Editing a nanobody against an S4 domain protein

The target is an RNA-binding S4 domain-containing protein from Marinicauda, possibly just one domain of it: MPQALGIQPGHRRREGVSEAGLDKPSSQRCDLWLFRARFFKSRAAATRFVDAGHVRVDRFGQIQRIERASFAVRPADILIFVIGQTALRLRVEDLADRRGPAREAQALYERLDQTM

The starting binder is a 125-residue nanobody: QVQLVESGGGVVQPGRSLRLSCAASGSGGILDIMGWYRQAPGKQRELVASIYVRTGDTNYADSVKGRFTISRDNSKNTMYLQMNSLKPEDTAVYYCYAIYLVRDEGGTLILTDYWGQGTQVTVSS

Computed backbone of the complex, before any changes:
């Protein structure tokens, strides 16, 4: 499979306007976000998981299956998926610049519910 | 396997009400989300209303807010859509929809979609 090209977290065109809020990306690849939020130990595992259709997004009350790992998630999206034996419903709170420590990763989302 | 069976569709005049029912039967998982989709001729299927089973949280399409109400009867595995103040643009086939947590043949917990076969709602002036 060809690698995804040209999509990177935090990628912004180099425009002549530079304010902190204007330079932040408004969306991020689903696989990258999941990796940086520490749901997967590797980017490759996250990519395979999302490409397999295991993640649904609730966006503005419309639920759809995410079909490609490059699907761009946004703040306020609700992601629905299963990790291990736990079904999770998470609201995306922020996008990540890196895969930081656990506390930083936990700030990227709010758990809305979970099942055992 | 889970089966979803819709009922309650029909032909009504604008301004009238209908109540759709969806009965879930069968075994093989934990119900996580239920809802209603509709599809008018020549249009894409759209989510009308949904309910997250564990929290009771509901969502509605903007076009039906204030007119339609989704509800569940937990004891009967039955979901309802009360449709008030019906308009000609509500004419569609309505499908019951559910997401279950099921275990696949390897024991992995996954989300699985089930669909009913649909019930016709026609609102004609």

The site is a set of target strands and loops where hydrophobic Ile63, Ile80, Val82 and Ala87 lie among charged Arg56, Asp58, Arg65, Arg89 and Asp113. The nanobody meets it with all three CDR loops and with framework residues Tyr37 and Leu47.

Every structure and binding effect here is computed, not measured. Numbering runs sequentially along each chain, without an antibody scheme. Edits always belong to the binder, and each candidate is made from the incumbent, the best design so far.

1. Would L109T+T112D outcompete the incumbent, our starting design? Prediction: plausibly not; they look evenly matched. In CDR3, Leu109 lies against target Val82 and Gln85, while threonine keeps the first contact and hydrogen-bonds to Gln85. Asp112 only grazes target Arg56 and Arg65, much as Thr112 grazes Arg56, so its charge seems to find little use. Neither edit is kept.

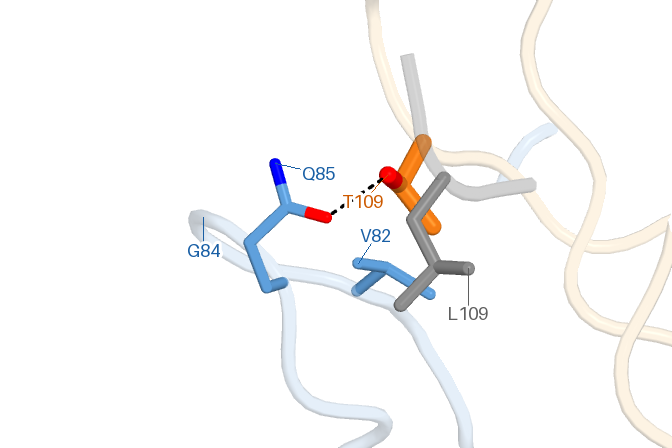
L109T beside target Val82, Gly84 and Gln85, with the old side chain gray, the new one orange and target residues blue. Throughout, dashed lines are the polar contacts of just the one model drawn; the discussion ignores those that don't recur across predictions.

2. After R54N+D113E, does the binder attach better than before? Prediction: no, far less well. In the incumbent, CDR2's Arg54 rests on target Asp113, Gln114 and Thr115, and the binder's own Asp113, in CDR3, forms salt bridges with target Arg56 and Arg65. The candidate has no reliable pose. Asparagine gives up reach and charge, and glutamate lengthens the acid; either could disturb these contacts.

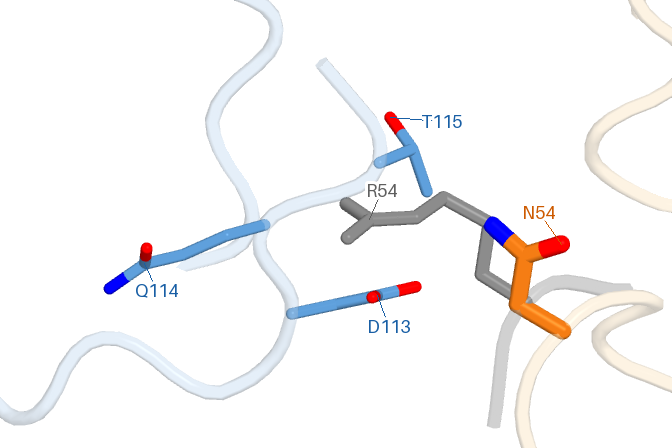
R54N with target Asp113, Gln114 and Thr115.

3. Rank Y52F+L109H against the incumbent: which binds more strongly? Prediction: the incumbent, by a wide margin. CDR2's Tyr52 sits against target Ile80 and Arg89 and hydrogen-bonds to Asp58. Phenylalanine lacks its hydroxyl, while histidine brings a polar ring toward target Val82. The model cannot place this candidate with confidence, and the two effects cannot be separated.

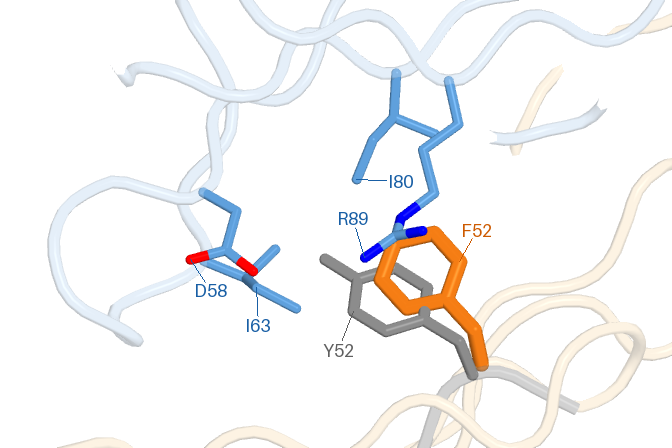
Y52F with target Asp58, Ile63, Ile80 and Arg89.

4. Is V53I+L101I tolerated without loss of affinity? Prediction: yes, and affinity even improves. Position 53 in CDR2 makes no lasting target contact with either residue. In CDR3, Leu101 touches target Ala87, whereas Ile101 meets Val82. Binder Leu111 also gains contact with target Arg56, though binder Asn59 loses its hydrogen bond to Asp58. Closer hydrophobic fit is a plausible reason, but neither edit is tested alone. Both enter the incumbent.

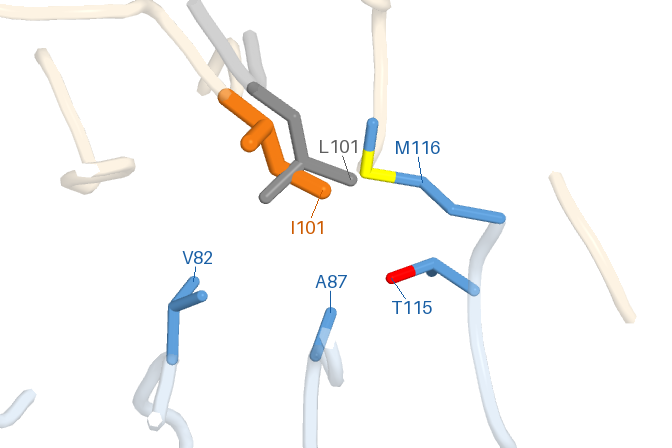
L101I with target Val82, Ala87, Thr115 and Met116.

5. Is D57Y+L111W a stronger or weaker binder than the incumbent? Prediction: much weaker. CDR2's Asp57 forms a salt bridge with target Arg89, which tyrosine cannot replace. CDR3's Leu111 nestles against target Arg56, Ile80 and Val82, its backbone hydrogen-bonded to Arg56, and tryptophan may fit that spot poorly. No dependable pose emerges to check either idea.

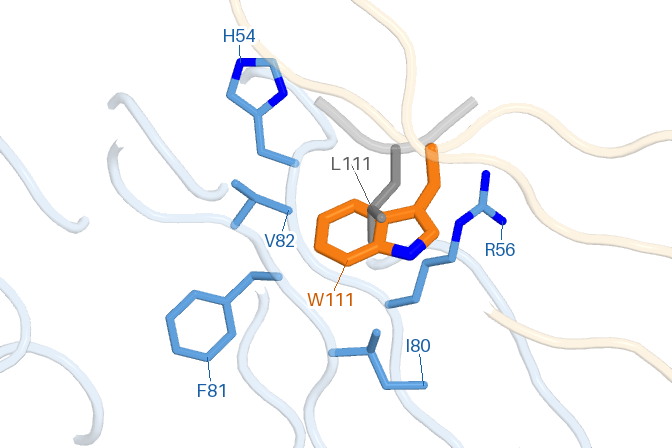
L111W with target Arg56, Ile80, Phe81 and Val82.

6. Is I101Y+L109S a gain or a loss for binding? Prediction: seemingly a heavy loss. Both original side chains touch target Val82, and Leu109 also reaches Gln85 and Met116. One becomes a large ring and the other a small polar group, which may spoil the packing around Val82, although the candidate's placement is too uncertain to tell.

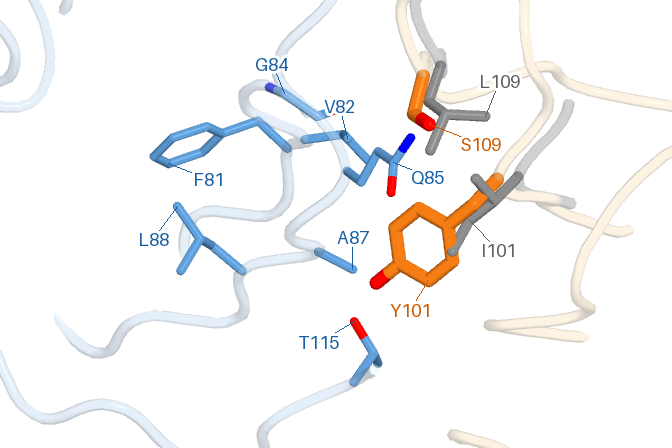
I101Y+L109S with target Val82, Gly84, Gln85 and Ala87.

7. Would I101V+L111P outcompete the incumbent? Prediction: no, it would plausibly lose badly. Valine shortens the side chain facing target Val82. Proline constrains the backbone and offers less reach toward target Arg56 and Ile80. Thinner hydrophobic coverage is a reasonable guess, with no trustworthy pose to confirm it.

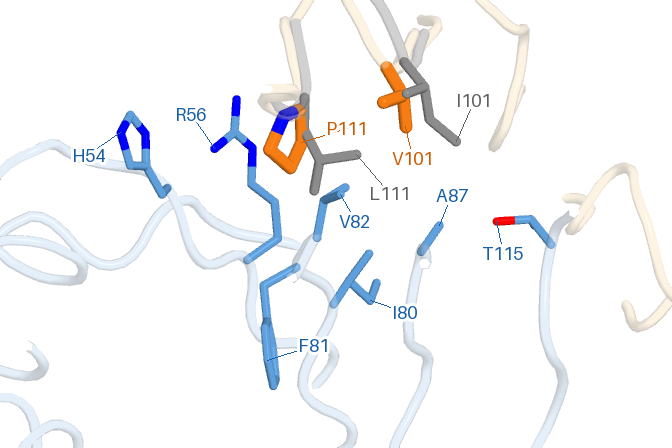
I101V+L111P with target Arg56, Ile80, Val82 and Ala87.

8. Does D32Y+I33L make the binder attach better? Prediction: yes, it does. In CDR1, Asp32 only brushes target Ile80, but Tyr32 lies against both Ile80 and Ala87. Position 33 shifts from target Ile80 to Ile63. Binder Ile101 picks up Ala87, while Leu109 lets go of Val82. A ring probably suits this nonpolar surface better than a carboxylate, though the credit belongs to the pair. Both edits carry forward.

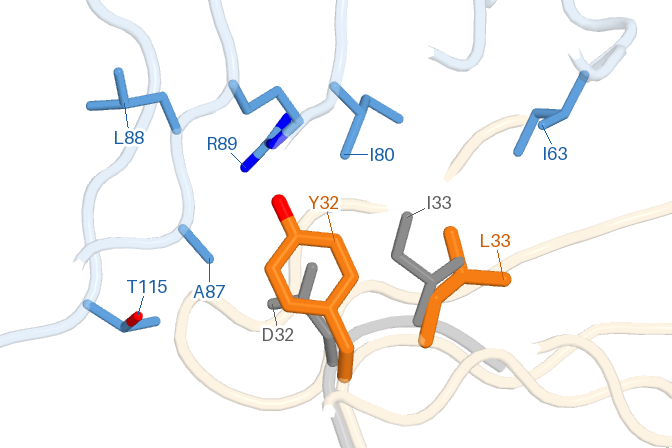
D32Y+I33L with target Ile63, Ile80, Ala87 and Arg89.

9. Which binds more strongly, I101L+L111P or the incumbent? Prediction: the incumbent. Position 101 trades target Ala87 for Val82, which binder Leu109 also regains. Pro111 keeps the backbone hydrogen bond to target Arg56, presumably through its carbonyl, and still touches Val82. It loses leucine's packing against Arg56 and Ile80, however, which may account for the drop.

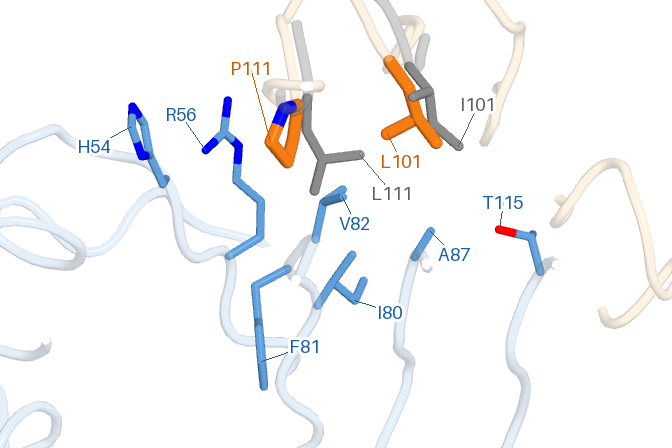
I101L+L111P with target Arg56, Ile80, Val82 and Ala87.

10. Is Y52E+L111T tolerated without loss of affinity? Prediction: no, a great deal is lost. Glu52 forms a salt bridge with target Arg89 and touches target Asp113, but gives up tyrosine's contact with Ile80. Thr111 hydrogen-bonds to target Arg56 without leucine's packing on Arg56, Ile80 and Val82. Binder Thr55 also loses its hydrogen bond to Arg89. The new polar contacts apparently cannot make up for the lost hydrophobic ones.

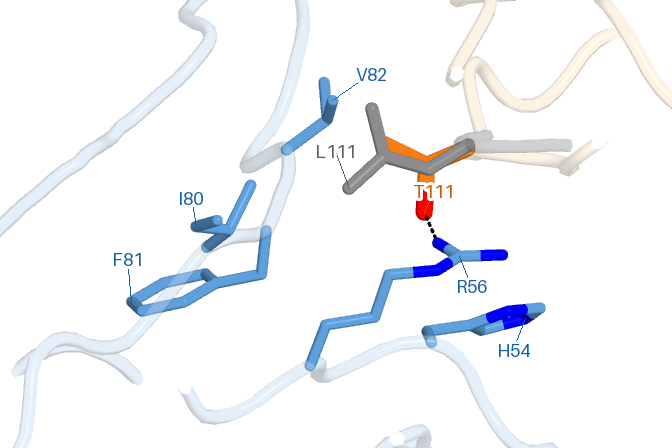
L111T with target Arg56, Ile80, Phe81 and Val82.

11. Is I30W+I99M+Y100V+T112A stronger or weaker than the incumbent? Prediction: stronger. In CDR3, Ile99 hardly reaches target Arg56, while the longer, flexible Met99 settles against Arg56 and Ile80. Positions 30, in CDR1, and 100 have no persistent target contact before or after, and position 112 still only skims Arg56. Methionine offers the visible explanation, but the others could act through loop shape. All four join the incumbent.

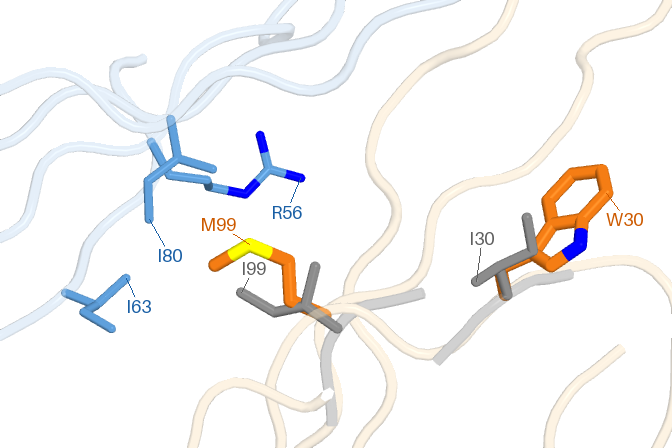
I99M and I30W with target Arg56, Ile63 and Ile80.

12. Is Y32F+L33F+L109Q+L111K a gain or a loss? Prediction: seemingly a large loss. Position 32 sheds its hydroxyl near target Ile80 and Ala87, position 33 grows beside Ile63, and position 109 turns polar beside Gln85. Lys111 would bring positive charge toward target Arg56 and the hydrophobic patch. That looks unfavorable, but with four edits and no secure pose, the cause stays open.

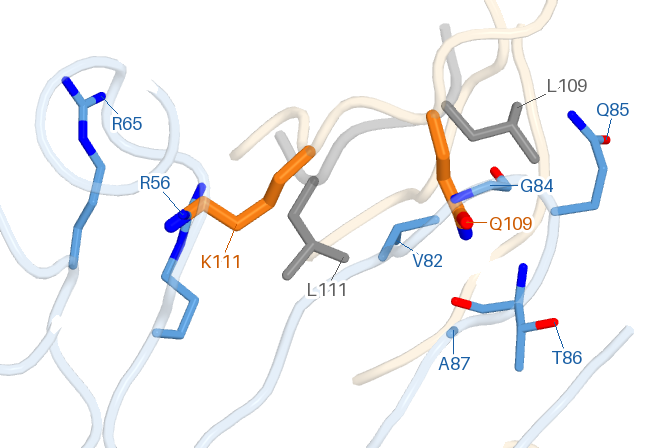
L111K and L109Q, laid onto the incumbent's pose, with target Arg56, Arg65, Val82 and Gln85.

13. Would Y52D+I101G+L111M+A112P outcompete the incumbent? Prediction: no, it would plausibly fall far behind. Aspartate removes the ring against target Ile80 and Arg89, and glycine removes the side chain against Val82. Methionine replaces the branched Leu111, with a proline stiffening the backbone next door. The computed pose is unreliable, so lost packing remains an inference.

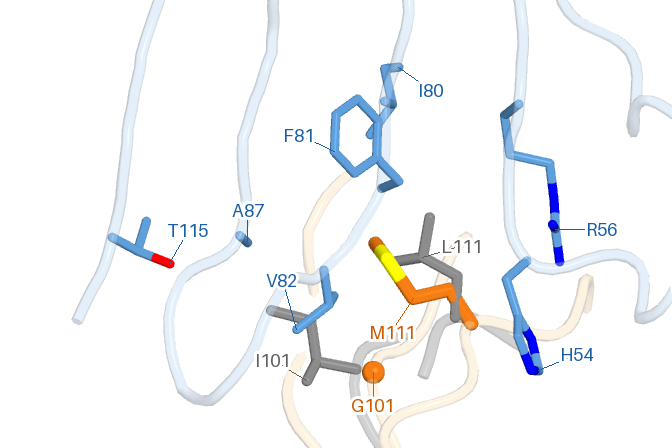
L111M and I101G, laid onto the incumbent's pose, with target Arg56, Ile80, Val82 and Ala87.

14. After L109I+L111F, does the binder attach better? Prediction: no, less well. Ile109 adds target Val82 to its contact with Gln85. Phe111 retains the backbone hydrogen bond to target Arg56 and its packing on Ile80 and Val82, exchanging side-chain contact with Arg56 for Phe81. Leucine's fit against Arg56 may matter, but these contacts do not clearly explain the decline.

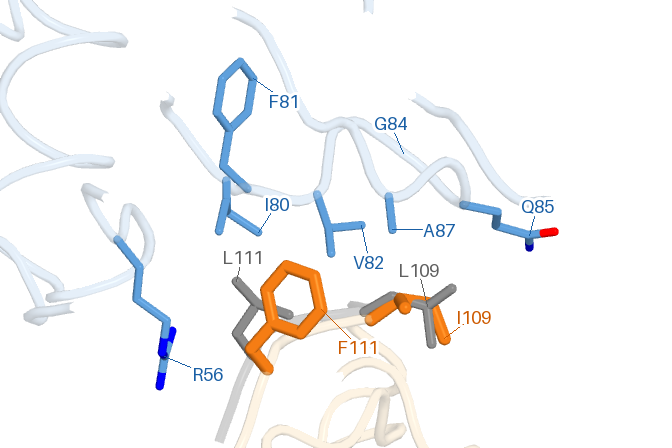
L109I+L111F with target Arg56, Ile80, Phe81, Val82 and Gln85.

15. Rank T55N+I101F against the incumbent: which binds more strongly? Prediction: the incumbent, by far. CDR2's Thr55 hydrogen-bonds to target Arg89 and rests on target Asp113, whereas Asn55 scarcely meets Arg89. Phe101 extends beyond target Val82 to Ala87 and Met116, yet binder Tyr32 loses Ala87, Ile110 loses His54 and Leu111 loses Val82. The ring may displace its neighbors, or the missing hydrogen bond may be costly.

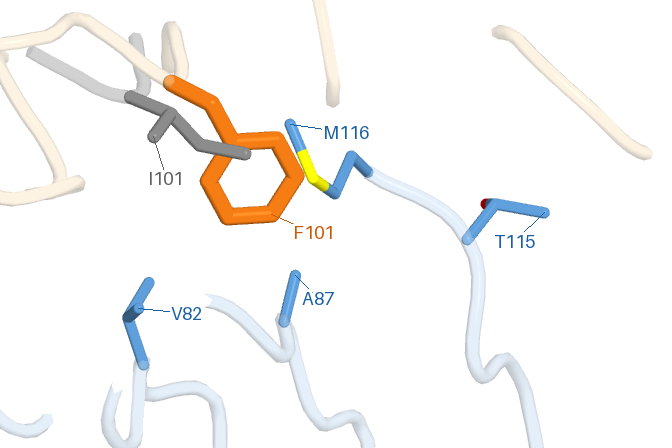
I101F with target Val82, Ala87, Thr115 and Met116.

The best design is candidate 11, carrying I30W+D32Y+I33L+V53I+I99M+Y100V+L101I+T112A. It is predicted to bind far better than the start, with a confidently modelled interface: QVQLVESGGGVVQPGRSLRLSCAASGSGGWLYLMGWYRQAPGKQRELVASIYIRTGDTNYADSVKGRFTISRDNSKNTMYLQMNSLKPEDTAVYYCYAMVIVRDEGGTLILADYWGQGTQVTVSS

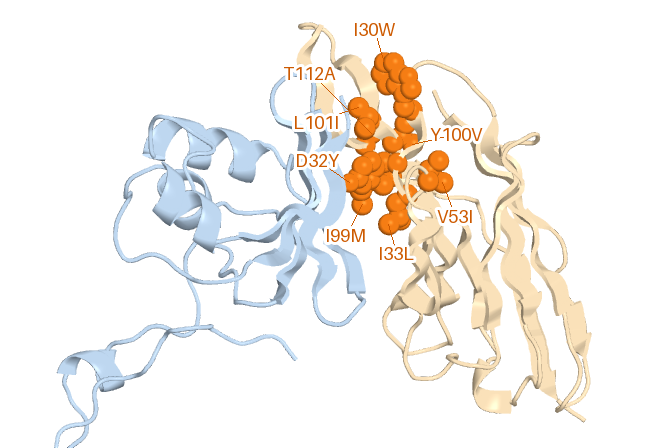
The final complex, with the target pale blue, the binder pale orange and side chains that differ from the start shown as orange spheres.

What does this target want from a binder? The predictions favor well-fitted hydrophobic cover over target Ile80, Val82, Ala87 and the side chain of Arg56. That means an aromatic ring at binder positions 32 and 52, methionine at 99, isoleucine at 101 and leucine at 111, with Leu33 and the framework's Tyr37 and Leu47 meeting target Ile63.

Around that patch, they favor keeping complementary polar partners: binder Asp57 and Thr55 for target Arg89, binder Arg54 for target Asp113, and binder Asp113 for target Arg56. Positions 109 and 112 show some latitude, having accepted threonine and aspartate together.

They argue against acids at 52, rings or very small residues at 101, and replacing Leu111, since every candidate that does so is predicted to bind worse. Because edits always come in groups, these preferences rest on combinations and do not establish the effect of any single residue.